Engineer: The target is the flagellar assembly protein FliW from Geodermatophilus: MATLPLLTMTEALPGFPDHRDYVLVTADGDGRLFWLQSMAPEGPRFIAVDPGTYFPDYAPVLPAAVCLDLELVDPAEARLYCLVTVPAEGPAAATANLRAPLVVNPANWRSAQVVLLDGSHPIRRPLRR

The starting minibinder is: MTREERLERNRRRVRGILGIIGRAVFQQLRRARTREERLEIFREFKEVLRRIRRYYLRNGRPDLAEVFEEEARIYVERFERVIRSR

Co-folded model of the target and the binder:
């Protein structure tokens, strides 16, 4: 099992055009929160979650073009992560973007943030209920 | 900014990245139930270190690769001791 995946973004994340290579590292002891950390010393760090841990029915349909771009032969093998925003109110009010998951191919670690066409997936889903 | 000041800034940033990785690896080592699991975690950690160093080289930053290897060695030695003591 890969414990420290090194992700390569096929397209840079918005706002960070110079950063495509990231380490995905657990941020807590339970493996529920992750840091998505740029390998560049000046690069960004994001908070991410495995949405399956927080939202067990989350099963978005991945566009075929994305699967092709990531060289993902079986879409069911994709790993999904959702970026987290912590608002000024603090971590209790943190939300996950389920509309634009990070899609990872664990066979080659090619990754992309994908804006889903299905509008039923919320952009700011609270982590706490 | 002097060469020495740039080198120290790069060392500080590399320590930041390694600190995040090192904390995660240490927690995994503590939670592992068998020596086999600990050795596997350590092997994967070393592979990640090699890939990050290679990333710096591929991006024309041998200065970062050198500093990264120096700082990473501290973690490798620390985790070797942790595994031996269990």
């Amino acid at each position: 099992m890969a414990t420290l995946p090194l992700l390569t973004m096929t397209e840079a994340l918005p706002g960070f055009p110079d950063h495509r290579d990231y380490v995905l590292v657990t941020a807590d002891g339970d493996g529920r929160l992750f840091w998505l950390q740029s390998m560049a010393p000046e690069g960004p760090r994001f908070i991410a979650v495995d949405p399956g841990t927080y939202f067990p029915d989350y099963a978005p349909v991945l566009p075929a073009a994305v699967c092709l771009d990531l060289e993902l032969v079986d879409p069911a093998e994709a790993r999904l992560y959702c970026l987290v925003t912590v608002p000024a109110e603090g971590p209790a009010a943190a939300t996950a973007n389920l509309r634009a998951p990070l899609v990872v191919n664990p066979a080659n670690w090619r990754s992309a943030q994908v804006v889903l066409l299905d509008g039923s997936h919320p952009i700011r889903r609270p982590l706490r209920r | 900014m002097t060469r020495e000041e740039r080198l120290e800034r790069n060392r500080r940033r590399v320590r930041g990245i390694l600190g995040i990785i090192g904390r995660a690896v240490f927690q995994q080592l503590r939670r592992a139930r068998t020596r086999e699991e600990r050795l596997e975690i350590f092997r994967e950690f070393k592979e990640v270190l090699r890939r990050i160093r290679r990333y710096y080289l591929r991006n024309g930053r041998p200065d970062l690769a050198e500093v990264f290897e120096e700082e990473a060695r501290i973690y490798v030695e620390r985790f070797e001791r942790v595994i031996r003591s269990r």

Where do they meet?

Analyst: The binder's three helices meet target strands carrying L6, V25, W35, Q37 and R45, along with loop residues including T3, L4, G29 and M39 to E42. Every structure and binding outcome here is computed, with nothing measured.

Engineer: The first candidate mutates the binder at Y55, on helix 2, which rests against target D21 and M39. What does Y55W do?

Analyst: It is a poorer predicted binder than the starting design, our baseline. Tryptophan keeps both contacts, adds a hydrogen bond to D21 and reaches target A40. The larger ring may fit less comfortably despite those gains.

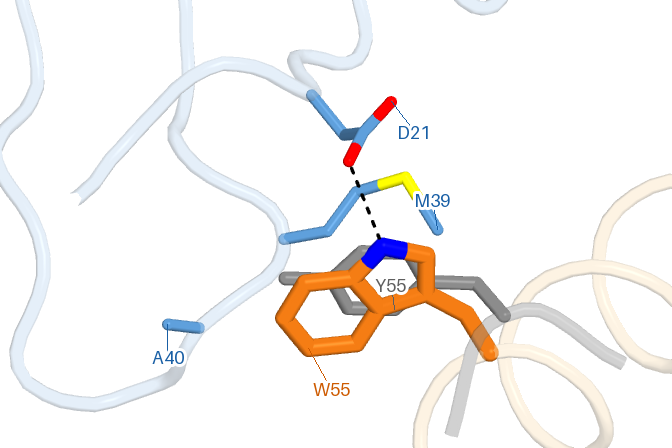
Y55W beside target D21, M39 and A40, with the old side chain gray, the new one orange and target residues blue. Throughout, dashed lines are the polar contacts of just the one model drawn; some don't hold up in repeat predictions, and the text doesn't count them.

Engineer: And R51W, where helix 2 lies against target L6?

Analyst: Predicted affinity is lower. Tryptophan still meets L6, so the contacts don't explain the drop. Arginine's flexible stem may suit that leucine better than a rigid ring.

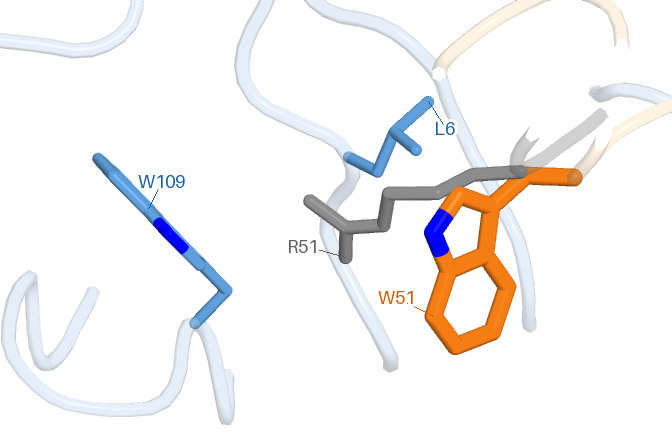
R51W with target L6 and W109.

Engineer: Q28 on helix 1 touches and hydrogen-bonds to target T3. How does Q28R fare?

Analyst: It scores about level with the baseline. Arginine preserves both interactions, though binder I21 loses contact with target L4. Either long polar side chain seems able to serve the threonine.

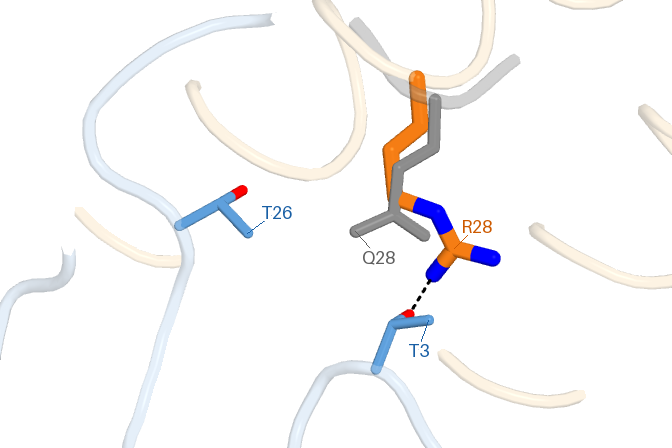
Q28R with target T3 and T26.

Engineer: What about I17A, shortening a helix 1 residue that sits against target Q37?

Analyst: That is expected to be a much weaker binder. Alanine still touches Q37, and new contacts appear elsewhere with target L4 and M39. They probably cannot replace the nonpolar bulk that isoleucine buries.

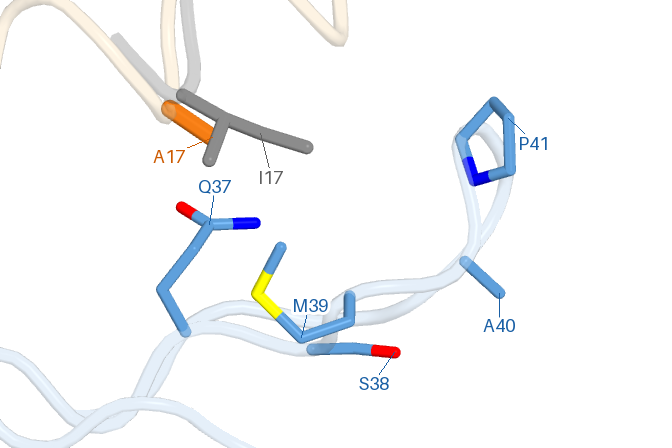
I17A with the target stretch from Q37 to P41.

Engineer: Back to the tyrosine against target D21 and M39: Y55R?

Analyst: By the model, it is far less likely to bind, and it cannot be placed reliably on the target. Pairing with the aspartate looks plausible on paper, but with tryptophan also falling short, the site seems to prefer a ring of tyrosine's size.

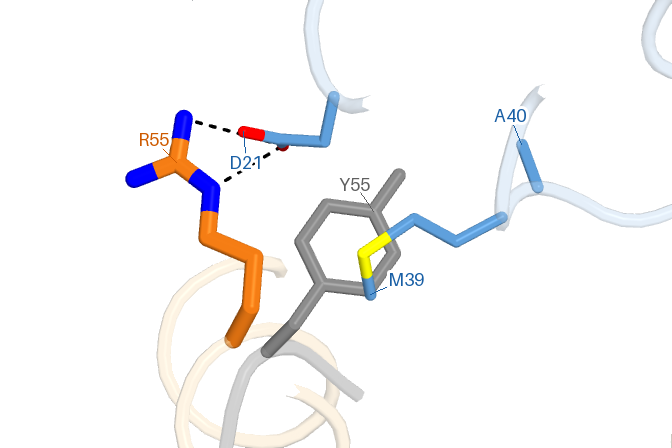
Y55R with target D21, M39 and A40.

Engineer: R13 on helix 1 leans on target P41 and E42. What happens with R13K?

Analyst: Predicted affinity is essentially unchanged. Lysine retains P41 and lets go of E42, suggesting that arginine's contact with the glutamate contributes little.

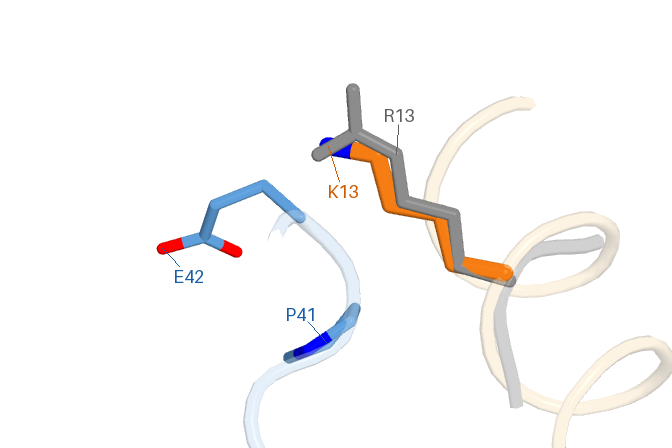
R13K with target P41 and E42.

Engineer: A24, also on helix 1, only grazes target V25 and T26. How about A24L?

Analyst: It scores far below the baseline, and the model settles on no dependable arrangement. The helix probably lies too close to the target here to admit leucine. A light contact need not mean spare room.

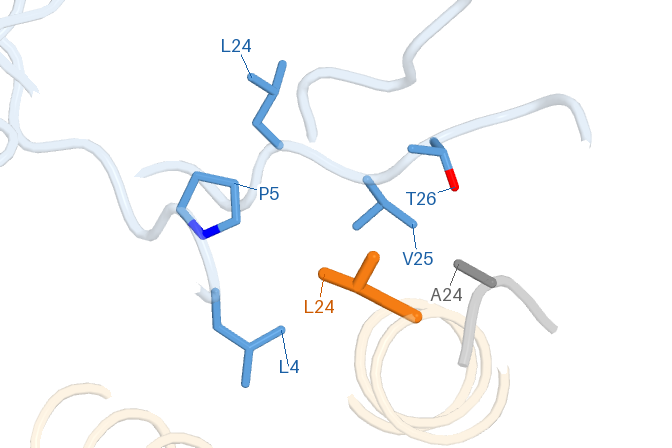
A24L with target L4, P5, L24, V25 and T26.

Engineer: I52 on helix 2 just brushes target M39. What does I52E give?

Analyst: A much poorer predicted binder, whose placement is uncertain. Glutamate likely puts a charge in nonpolar surroundings, where giving up water is costly.

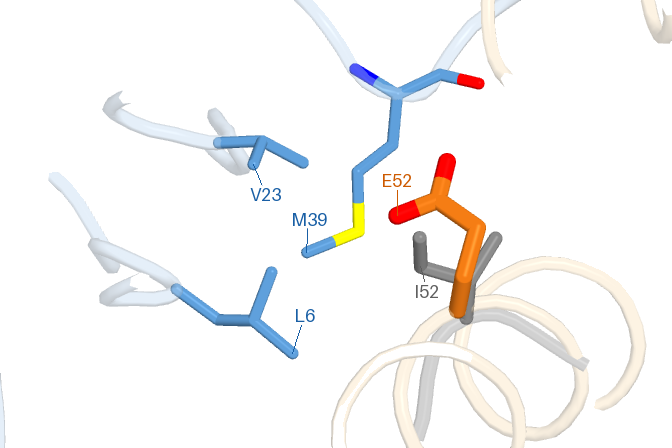
I52E laid onto the baseline's pose, with target L6, V23 and M39.

Engineer: R31 on helix 1 contacts target G29 and hydrogen-bonds to its backbone. And R31M?

Analyst: Predicted affinity falls. Methionine finds no lasting partner, although binder I17 gains target M39 and binder I20 gains target Q37. Its side chain cannot donate that hydrogen bond, which likely helps hold the loop.

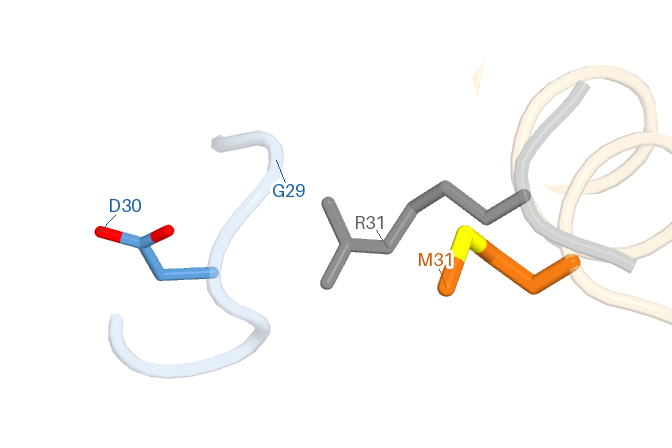
R31M with target G29 and D30.

Engineer: R13G removes the side chain lying against target P41 and E42. What follows?

Analyst: It is a better predicted binder and becomes the baseline. Glycine scarcely reaches P41, while binder I17 picks up target M39 and binder I20 picks up target Q37. Binder Q28 and E44 lose interactions with target T3. Shedding a long side chain, which lysine does not achieve, may let the helix settle better. The same two gains accompany R31M, however, so they alone are no explanation.

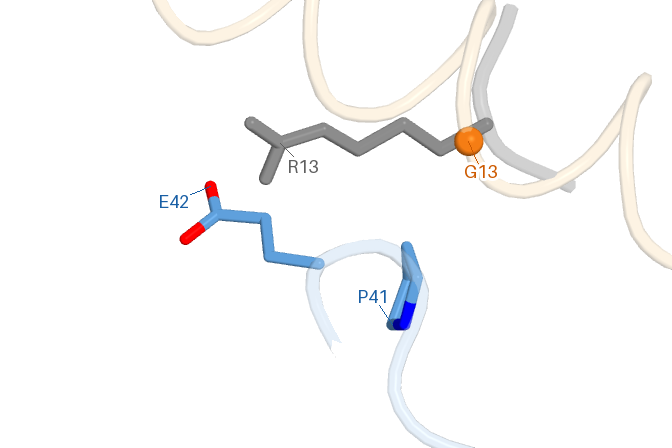
R13G with target P41 and E42.

Engineer: On that baseline, what about E4A? This helix 1 glutamate has no consistent target contact.

Analyst: The two score about the same. Alanine stays clear of the target too, and both residues suit a helix, so the change probably goes unfelt.

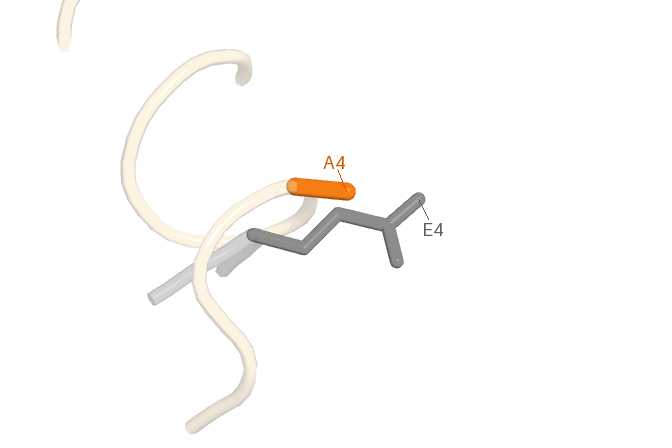
E4A, with no target residue near enough to draw.

Engineer: L64 on helix 3 meets target P41. How does L64V compare?

Analyst: Predicted affinity is higher, so the baseline now carries R13G/L64V. Valine keeps P41, binder R61 forms a salt bridge with target E42, and binder Y56 packs against target M39, while binder I21 loses target L4. The shorter side chain may let this target loop nestle closer.

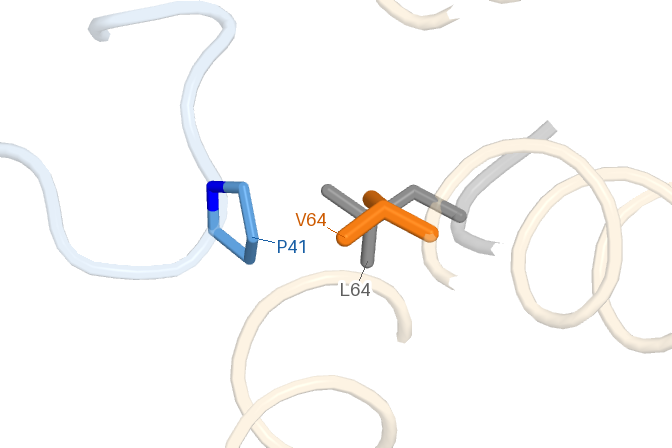
L64V with target P41.

Engineer: V48 on helix 2 sits against target L4. What comes of V48L?

Analyst: It scores below the baseline. Leucine reaches both L4 and target L6, and binder I52 gains target M39. Those added contacts don't account for the decline, though extra bulk could disturb an already snug fit.

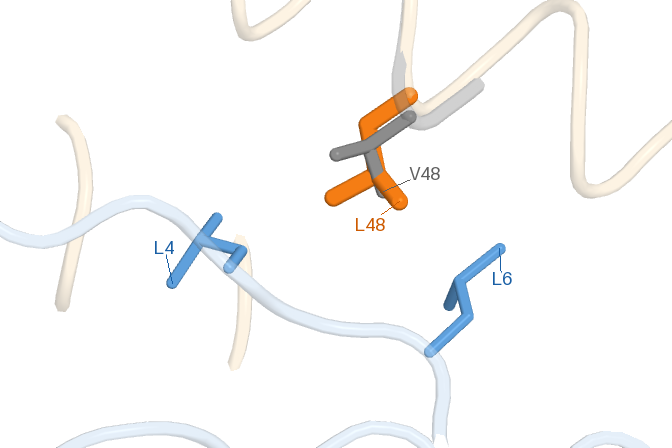
V48L with target L4 and L6.

Engineer: V14 on helix 1 makes only glancing contact with target P41. And V14M?

Analyst: It is expected to be a far weaker binder. Methionine presses against P41, but binder V64 loses that proline and binder R61 loses its salt bridge to target E42. The longer side chain seems to displace the loop from those partners.

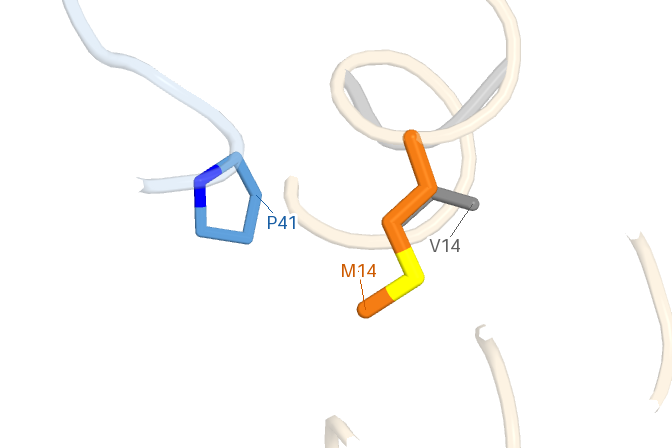
V14M with target P41.

Engineer: What about E40D, at a helix 2 position with no regular target partner?

Analyst: Predicted affinity hardly moves. Aspartate keeps the charge and likewise makes no persistent contact, so the shortening likely matters little.

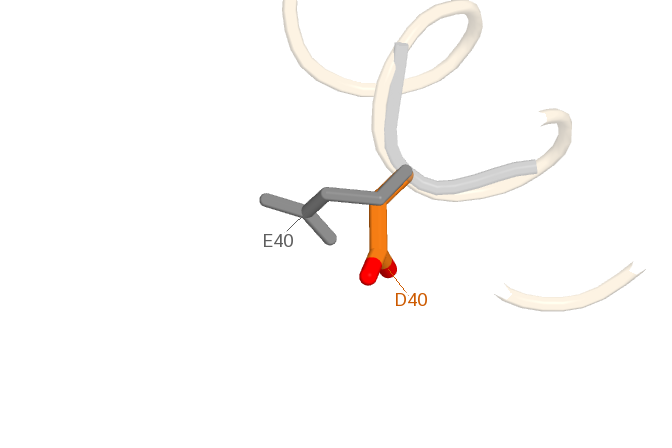
E40D, with no target residue in drawing range.

Engineer: Returning to the isoleucine that skims target M39, what does I52T do?

Analyst: The model makes it less likely to bind. Threonine contacts M39, but the hydrogen bond from binder G16's backbone to target R45 disappears, as does binder E44's contact with target M1. Together with glutamate's larger drop, this suggests a position that wants nonpolar bulk and tolerates charge least.

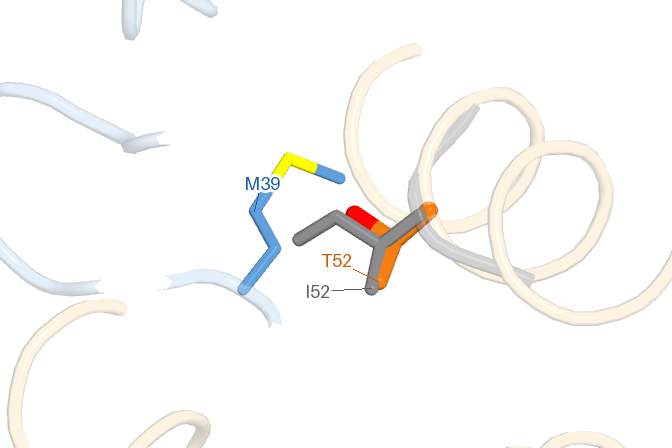
I52T with target M39.

Engineer: E44 on helix 2 now lies against target M1. How does E44H fare?

Analyst: It is about as good a predicted binder as the baseline. Histidine trades M1 for a hydrogen bond to target T3's backbone, and binder I21 regains target L4. The negative charge appears dispensable.

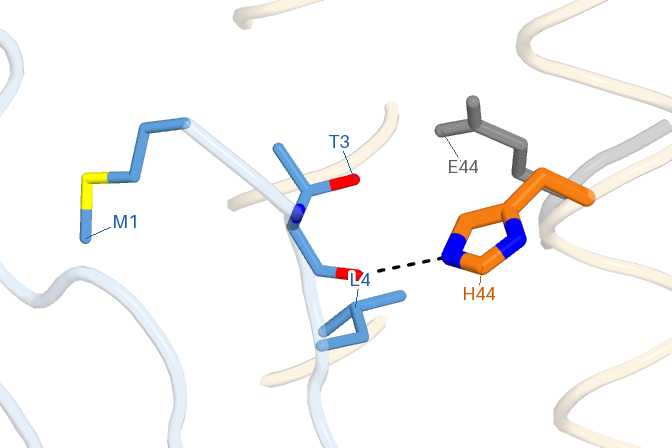
E44H with target M1, T3 and L4.

Engineer: And E44L, replacing that same glutamate beside target M1?

Analyst: Predicted affinity is lower, although leucine still touches M1. Since glutamate and histidine fare alike, this spot by the target's N-terminus may prefer a polar side chain.

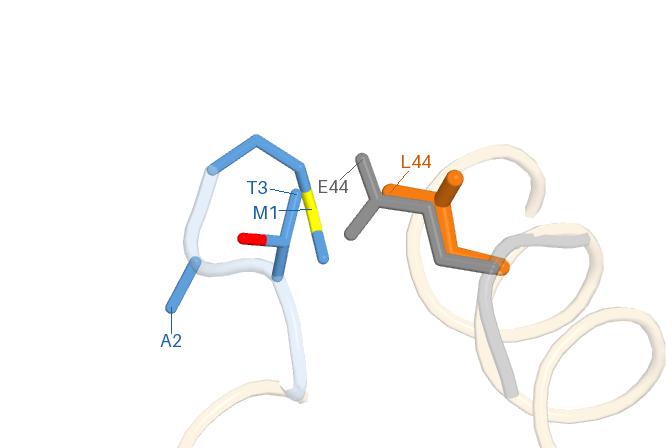
E44L with target M1, A2 and T3.

Engineer: Which design comes out best overall?

Analyst: R13G/L64V, a far better predicted binder than the start, with a confidently modelled interface: MTREERLERNRRGVRGILGIIGRAVFQQLRRARTREERLEIFREFKEVLRRIRRYYLRNGRPDVAEVFEEEARIYVERFERVIRSR

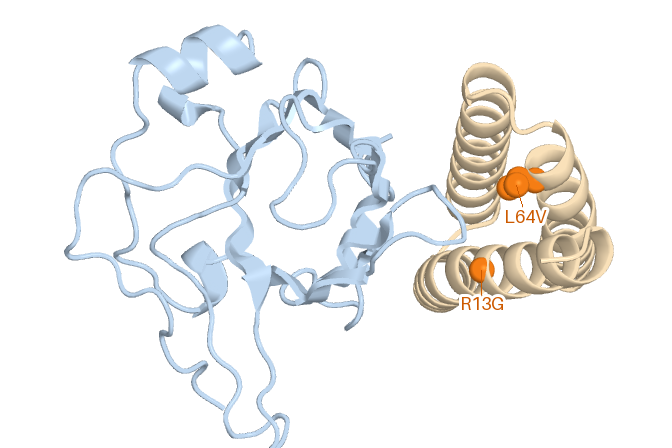
The final complex, with the target pale blue, the binder pale orange and the mutated side chains as orange spheres.

Engineer: So what does this target want from a binder?

Analyst: The predictions favor a closely fitted, largely nonpolar face. On the binder, that means isoleucine's bulk at 17 against target Q37 and M39, valine at 48 against target L4, isoleucine at 52, and tyrosine at 55 against target D21 and M39. Binder I20 also spans target V25, W35, Q37 and R45, though no candidate varies it.

Around that face, they favor arginine at binder 31 for target G29's backbone, arginine over tryptophan at 51, and polar residues at 28 and 44. Near target P41, smaller side chains are preferred: glycine at binder 13 and valine at 64. That combination also has binder R61 paired with target E42 and binder Y56 hydrogen-bonded to target M39's backbone.

The changes to avoid, by the model, are added bulk at binder 14, 24 or 48, trimming 17 to alanine, polarity at 52, and tryptophan or arginine at 55. Several candidates gain contacts yet lose predicted affinity, so fit appears to matter more than how much is touched.